Nanobody mutants against a putative Se/S carrier protein-like domain

The target was a putative Se/S carrier protein-like domain-containing protein from the Cyanobacteriota/Melainabacteria group.

Target sequence: MGESVLHKDNNTVQMRTILTFPTLHQVLAAEKALRNNEPTKTAARPTPTPPGLGSAICGMSLELLEKENLPKVLECLAKSSLNPAGVHEV

Starting nanobody (VHH), numbered sequentially along the chain: QVQLVESGGGLVQAGGTLKLSCAASGSSISNYTMAWYRQAPGKQRELVASIFNDGSTYYADSVKGRFTISKDNAENTLYLRMNSLKPEDTAVYYCKAIDVGTPGGPLYWGQGTQVTVSS

Computed backbone of the complex, before any changes:
């Protein structure tokens, strides 16, 4: 049985889940909407946008602390018309 | 203002394939995040798949590897190709459009199309 993260059976190999937005205003509005929604209250944090995730997006993004929360996060943001420009695993 | 009309649902045997379409009118969907949701009887609506403005995608774990979301900007249509269908995929499927450039703007929903997968 291999010991590397590539051989773990329970998917404990963690990619970062990054939500990109066109503007800083949208990043901050999305972060606030998630904090104000109980199921997503602690789901995401602001982070500098990793390189290579596109053009015409803000240099700040939101990172999910647990990828399992992505459905709740997307639903919360969709209710407020704050959907990200993209969602990436890095 | 965007109007969305789903089609392509129906009755299919388990293991079968369907392709859902969501025709949009009123505005181009090229700048929209588009999504498919589904709602089985007695259950809450759930997100199935999204295609974001930059072309990145999301799939619920229950459909990953079996379903493919795509959009055709020239035909102004969103698609969901559903392979290896299971009885638990039975639901009304809805498409949704959200303009990424308009924070707090209106949400657009289709009327839904029924998918029934028999065992």

All structures and binding effects described here were predicted by computation, and none was measured.

The first mutant was N53→V, in the binder's CDR2. The starting design had no reliable pose, so N53 had no contacts that could be assigned. Think of N53→V as a large predicted upgrade to binding. The nanobody now settled on the target, with the backbone of V53 hydrogen-bonded to the backbone of target A85, a strand residue. Valine favors an extended backbone, which may have helped CDR2 pair with that strand. This mutant became the running best.

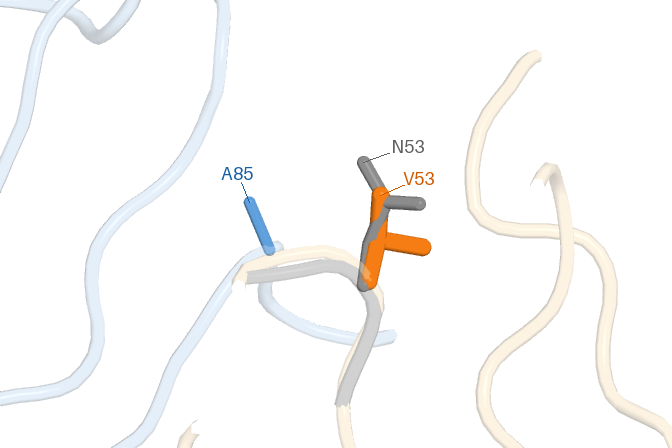
N53→V near target A85, with the old side chain in gray, the new one in orange and the target in blue. Only one of the repeated predictions is pictured each time, with dashes for its possible hydrogen bonds; the discussion ignores those that don't recur across predictions.

F52→Y added a hydroxyl to the neighboring CDR2 residue, whose ring lay against target L74, P84, G86 and V87. The modelled interaction lost a great deal of strength against the running best. No dependable pose remained. The hydroxyl may have been hard to accommodate on this largely nonpolar patch with the rest of the binder as it then stood. F52 was kept.

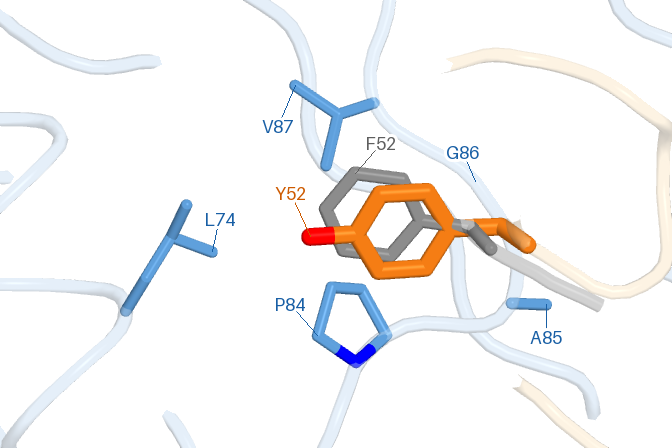
F52→Y with target L74, P84, A85, G86 and V87.

S56→R replaced a CDR2 serine that hydrogen-bonded to the backbone of target V87. Predicted binding went down sharply, and the mutant could not be placed with confidence. A short hydroxyl side chain can reach a backbone group at close range, whereas arginine probably needed more room than this spot offered. S56 stayed.

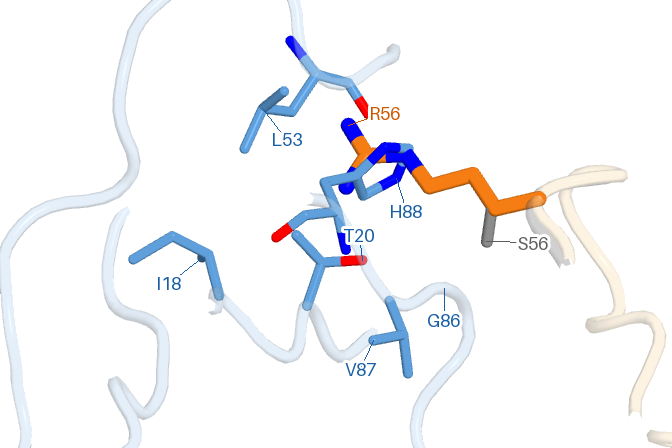
S56→R laid onto the earlier design's pose, with target I18, T20, L53, G86, V87 and H88.

D54→N removed a charge from CDR2. D54 had rested on target A85, shared a backbone hydrogen bond with it, and made another hydrogen bond to H88. The mutant's computed affinity for the target decreased greatly, and its pose became uncertain. Since the two side chains are nearly the same size, the loss suggested that the carboxylate itself mattered, perhaps as a partner for the histidine. The change was dropped.

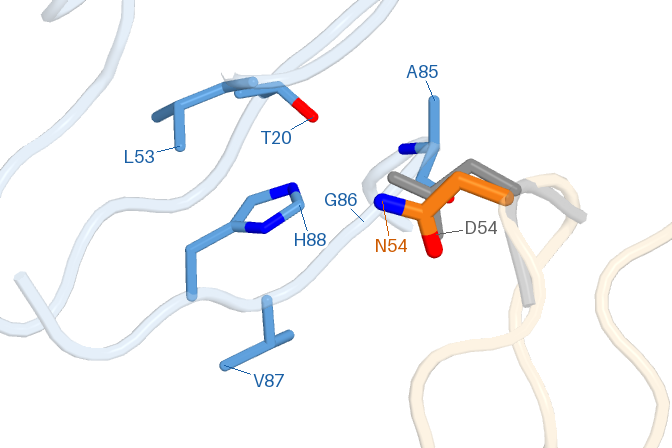
D54→N with target T20, L53, A85, G86, V87 and H88.

G105→A added a methyl group in CDR3, where the glycine backbone hydrogen-bonded to S81 in a target loop. Next to the running best, this mutant was predicted to bind about equally well. A105 made the same backbone bond, so the methyl seemed to be tolerated without contributing anything. The running best kept its glycine.

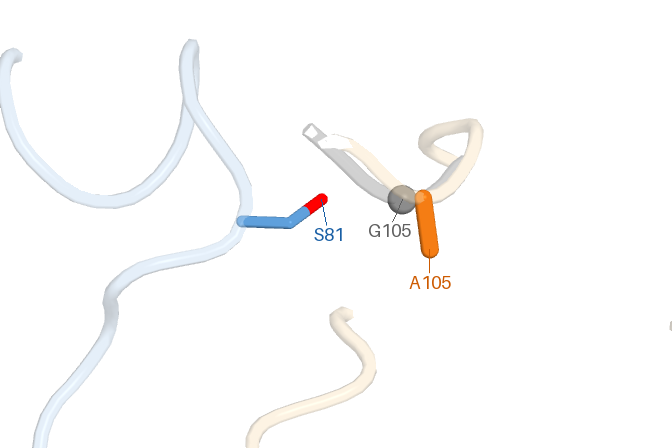
G105→A beside target S81.

I98→T changed a CDR3 residue that sat against target A78 and N83. In the prediction, this counted as an upgrade to binding. T98 still touched N83 and exchanged A78 for S81. Threonine retains isoleucine's branched shape but is smaller and polar, which plausibly suited a surface of serine and asparagine. The change was carried forward.

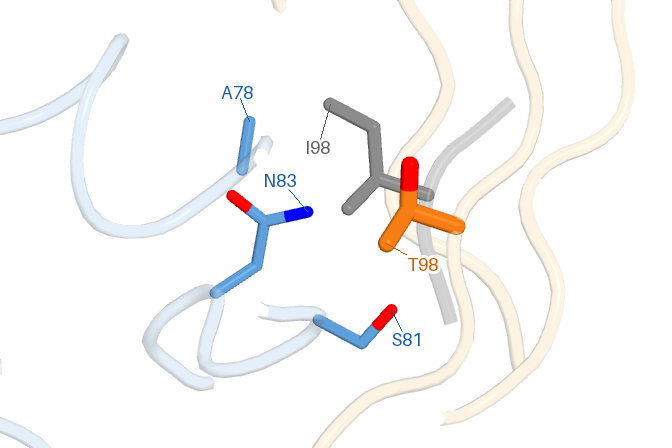
I98→T with target A78, S81 and N83.

T33→I made the opposite exchange in CDR1, at a threonine resting on target N83. The predicted interaction was far weaker than that of the running best. I33 still met N83, but contacts disappeared elsewhere: binder V53 no longer packed against target A85, and binder G104 and G105 lost their backbone hydrogen bonds to target S80 and S81. The larger side chain may have pushed the target loop away from both neighboring CDRs. T33 was retained.

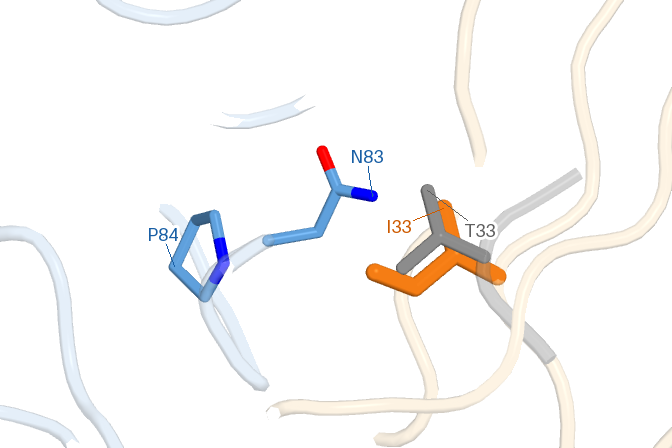
T33→I with target N83 and P84.

The next mutant combined D54→S in CDR2 with G104→N in CDR3. D54 had engaged target A85 and H88, and G104 had made a backbone-to-backbone hydrogen bond with target S80. With the pair, modelled binding fell steeply. S54 kept the backbone bond to A85 and added a second bond to that backbone, but had none to H88. N104 lost the S80 bond and only grazed S81, and binder V53 stopped packing on A85. Losing the carboxylate or the flexible glycine could each have hurt, and their shares could not be separated. Neither change was kept.

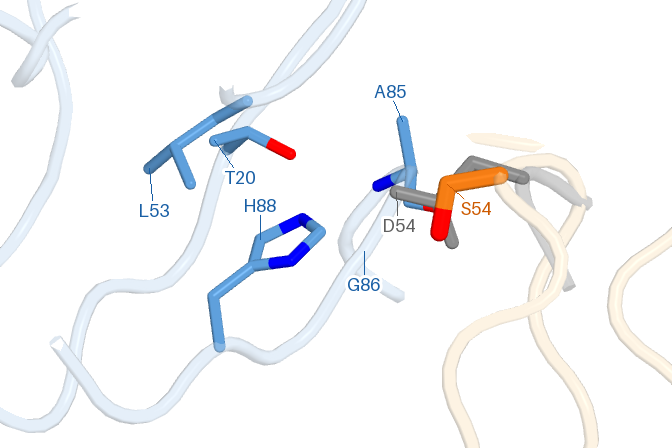
D54→S with target T20, L53, A85, G86 and H88.

Y58→W enlarged a CDR2 aromatic that lay across L70, P71 and L74 on a target helix. Predicted affinity decreased by a wide margin. W58 reached L70 and P71 but not L74. In CDR3, V100 also lost its packing on target P22, and G101 its backbone hydrogen bond to target Q26. The broader ring probably fitted the helix poorly and shifted the whole binder. Y58 remained.

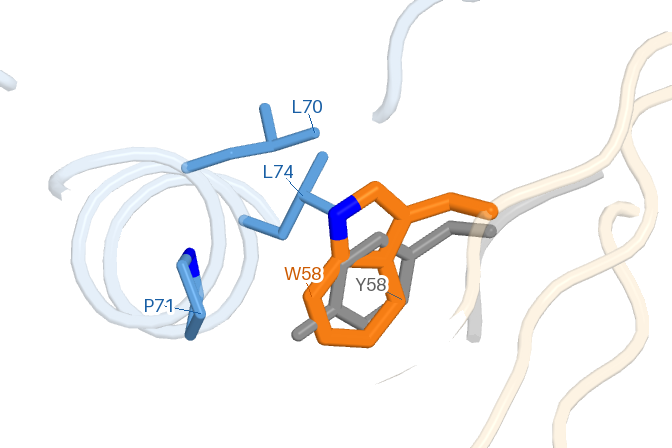
Y58→W with target L70, P71 and L74.

G101→S and L107→G were made together in CDR3. The backbone of G101 had hydrogen-bonded to target Q26, while L107 only brushed target A78 and S81. Compared with the running best, the double mutant was expected to bind better. S101 had no stable contact and G107 only skimmed S81, but other contacts moved. Binder P103 went from target L82 to Q26, binder G104 switched its backbone bond from target S80 to S81, and binder F52 gained packing on target A85. The benefit therefore seemed to come from a reseating of CDR3, and neither change could be credited alone. Both entered the running best.

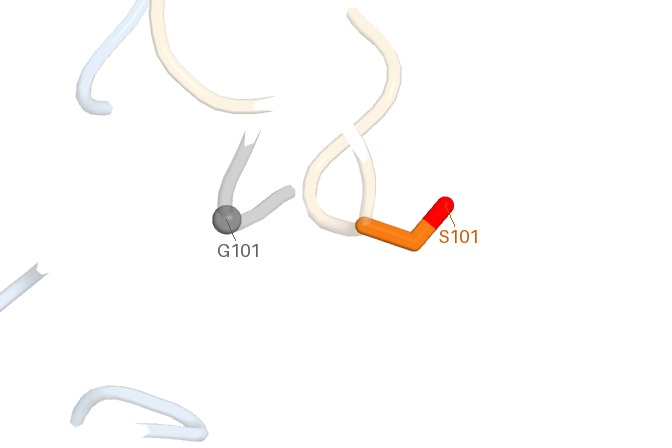
G101→S with the old binder laid onto the new pose and no target residue close enough to be drawn.

F52→V shrank the CDR2 side chain that now covered target L74, P84, A85, G86 and V87. This amounted to a large downgrade in predicted binding, with no trustworthy pose. Valine was probably too short to span the patch, particularly over G86, which has no side chain to fill the gap. The change was discarded.

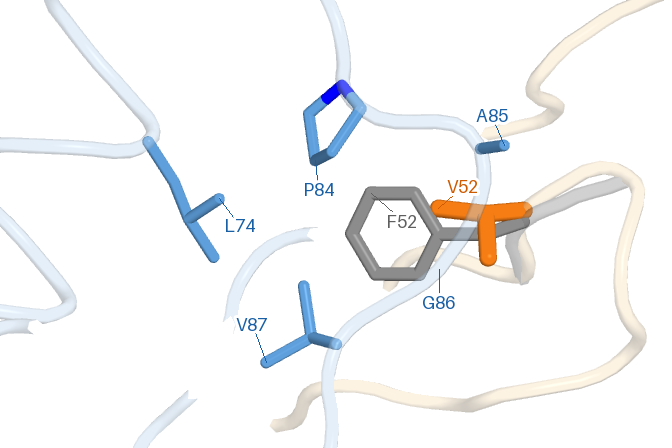
F52→V laid onto the earlier design's pose, with target L74, P84, A85, G86 and V87.

F52→L put a longer aliphatic side chain in place of the same ring, on the same target patch. The computed interaction again lost much of its strength, and no pose could be assigned reliably. Together with the valine result, this suggested that hydrophobicity was not enough and that the site needed a flat aromatic face. The running best was unchanged.

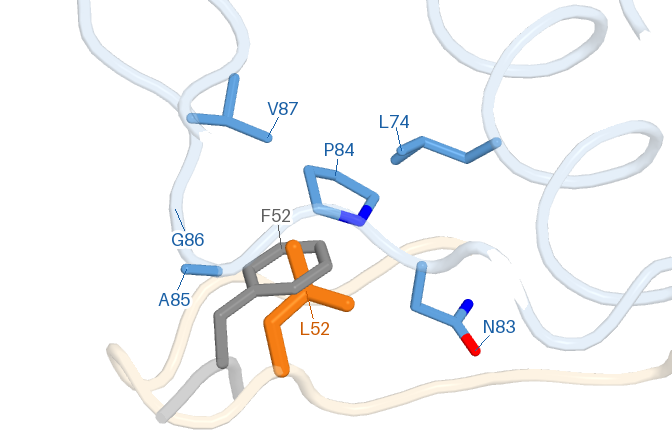
F52→L with target L74, N83, P84, A85, G86 and V87.

V53→D introduced a charge where the binder's valine both packed on target A85 and paired with its backbone. Binding, as predicted, dropped a long way. D53 preserved the backbone hydrogen bond, but neither it nor binder F52 packed on A85 any longer. Like the original asparagine, aspartate is polar and less inclined than valine to form a strand, and it probably made a poor neighbor for the alanine methyl. V53 was kept.

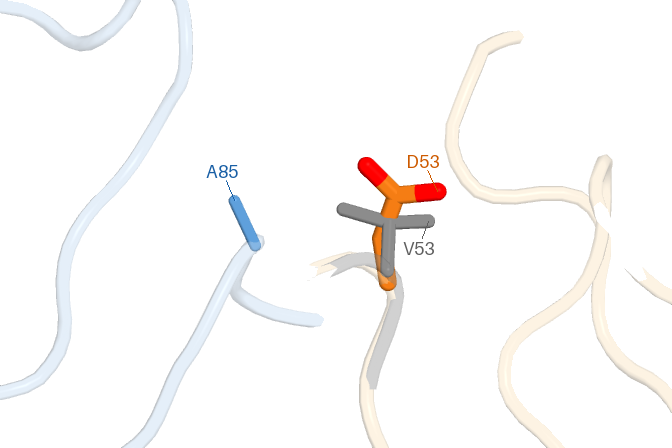
V53→D beside target A85.

D54→N was tried again, now in the binder carrying T98, S101 and G107. Here D54 had its backbone bond to target A85 and its hydrogen bond to H88. The mutant's predicted affinity decreased greatly. This time a pose held and N54 made both bonds, although binder V53 lost its packing on A85. The contacts explained little of so large a drop, but a neutral amide may be a weaker partner for H88 than a carboxylate. D54 stayed.

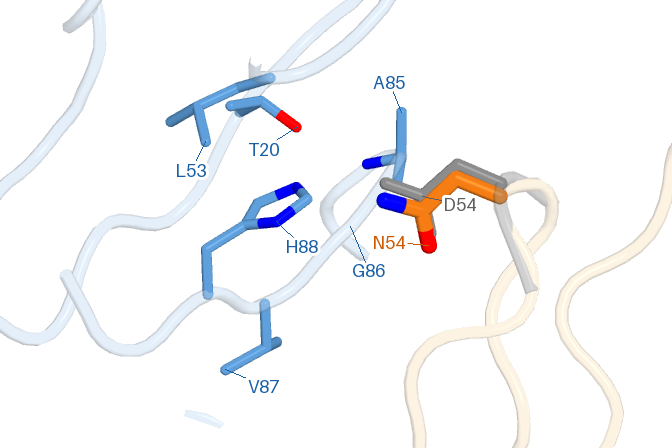
D54→N with target T20, L53, A85, G86, V87 and H88.

V100→Y changed a CDR3 residue that leaned on target P22 and hydrogen-bonded through its backbone to target Q26. Next to the running best, the mutant was modelled as binding much worse. Y100 touched P22 and reached A85, but the Q26 bond was gone. The bulky ring may have pulled the loop backbone out of position. The change was not adopted.

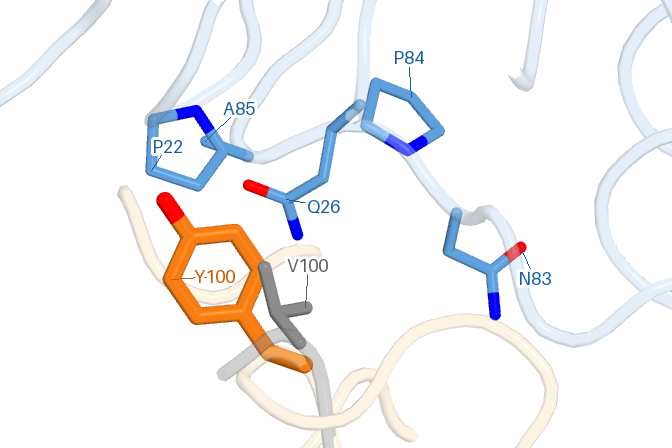
V100→Y with target P22, Q26, N83, P84 and A85.

F52→Y was also repeated in this background, where the phenylalanine contacted target L74, P84, A85, G86 and V87. Think of it here as a predicted upgrade to binding. Y52 lay on P84, G86 and V87, without L74 or A85, so the contacts did not account for the gain. The same change had been very costly earlier, and the two backgrounds differed only by I98→T, G101→S and L107→G. The altered CDR3 may have let the binder sit in a way that made room for the hydroxyl. This mutant became the running best.

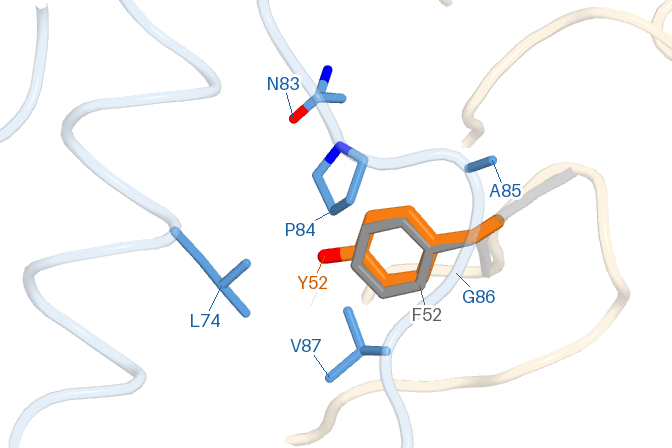
F52→Y with target L74, N83, P84, A85, G86 and V87.

T102→I changed a CDR3 residue that had no consistent contact with the target. The predicted interaction gained strength over the running best. I102 made only glancing contact with target S81, too little to explain the result, though an effect on loop shape was possible. The change was kept.

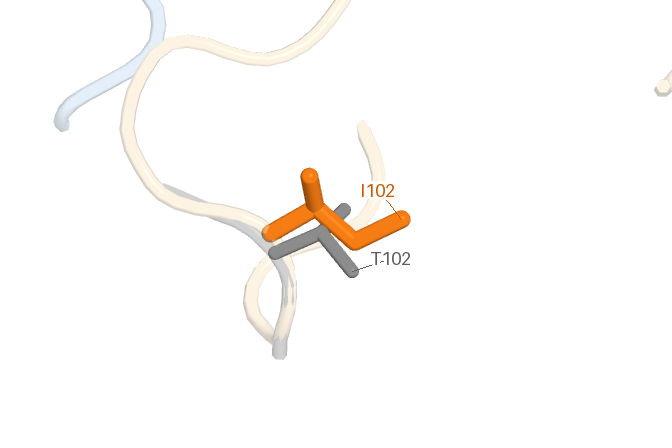
T102→I, with no target residue close enough to be drawn.

That mutant was the overall best, carrying F52→Y, N53→V, I98→T, G101→S, T102→I and L107→G. It had a confidently modelled interface and was predicted to bind far better than the starting nanobody.

Final sequence: QVQLVESGGGLVQAGGTLKLSCAASGSSISNYTMAWYRQAPGKQRELVASIYVDGSTYYADSVKGRFTISKDNAENTLYLRMNSLKPEDTAVYYCKATDVSIPGGPGYWGQGTQVTVSS

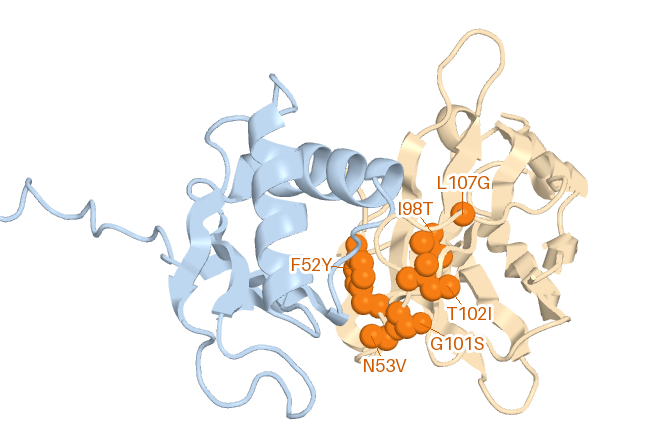
The whole final complex, with the target in pale blue, the binder in pale orange and the side chains that differ from the start as orange spheres.

For this target, the predictions favored a CDR2 laid along the strand from A85 to H88. That called for an aromatic ring at binder position 52 over target P84, G86 and V87, with tyrosine preferred only after CDR3 had changed. It also called for valine at 53 against target A85, aspartate at 54 for target H88, a small serine at 56 for the backbone of target V87, and tyrosine at 58 across target L70, P71 and L74.

Along the target's S81 to N83 loop, the predictions favored small, polar threonines at binder positions 33 and 98. The rest of CDR3 relied largely on backbone hydrogen bonds, from binder V100 to target Q26 and from binder G104 and G105 to target S81. Binder P103 packed on target Q26, and binder K96 bonded to the backbone of target A78. The changes to avoid, as modelled, were aliphatic residues at 52, asparagine or aspartate at 53, loss of the charge at 54, and extra bulk at 33, 56, 58 or 100.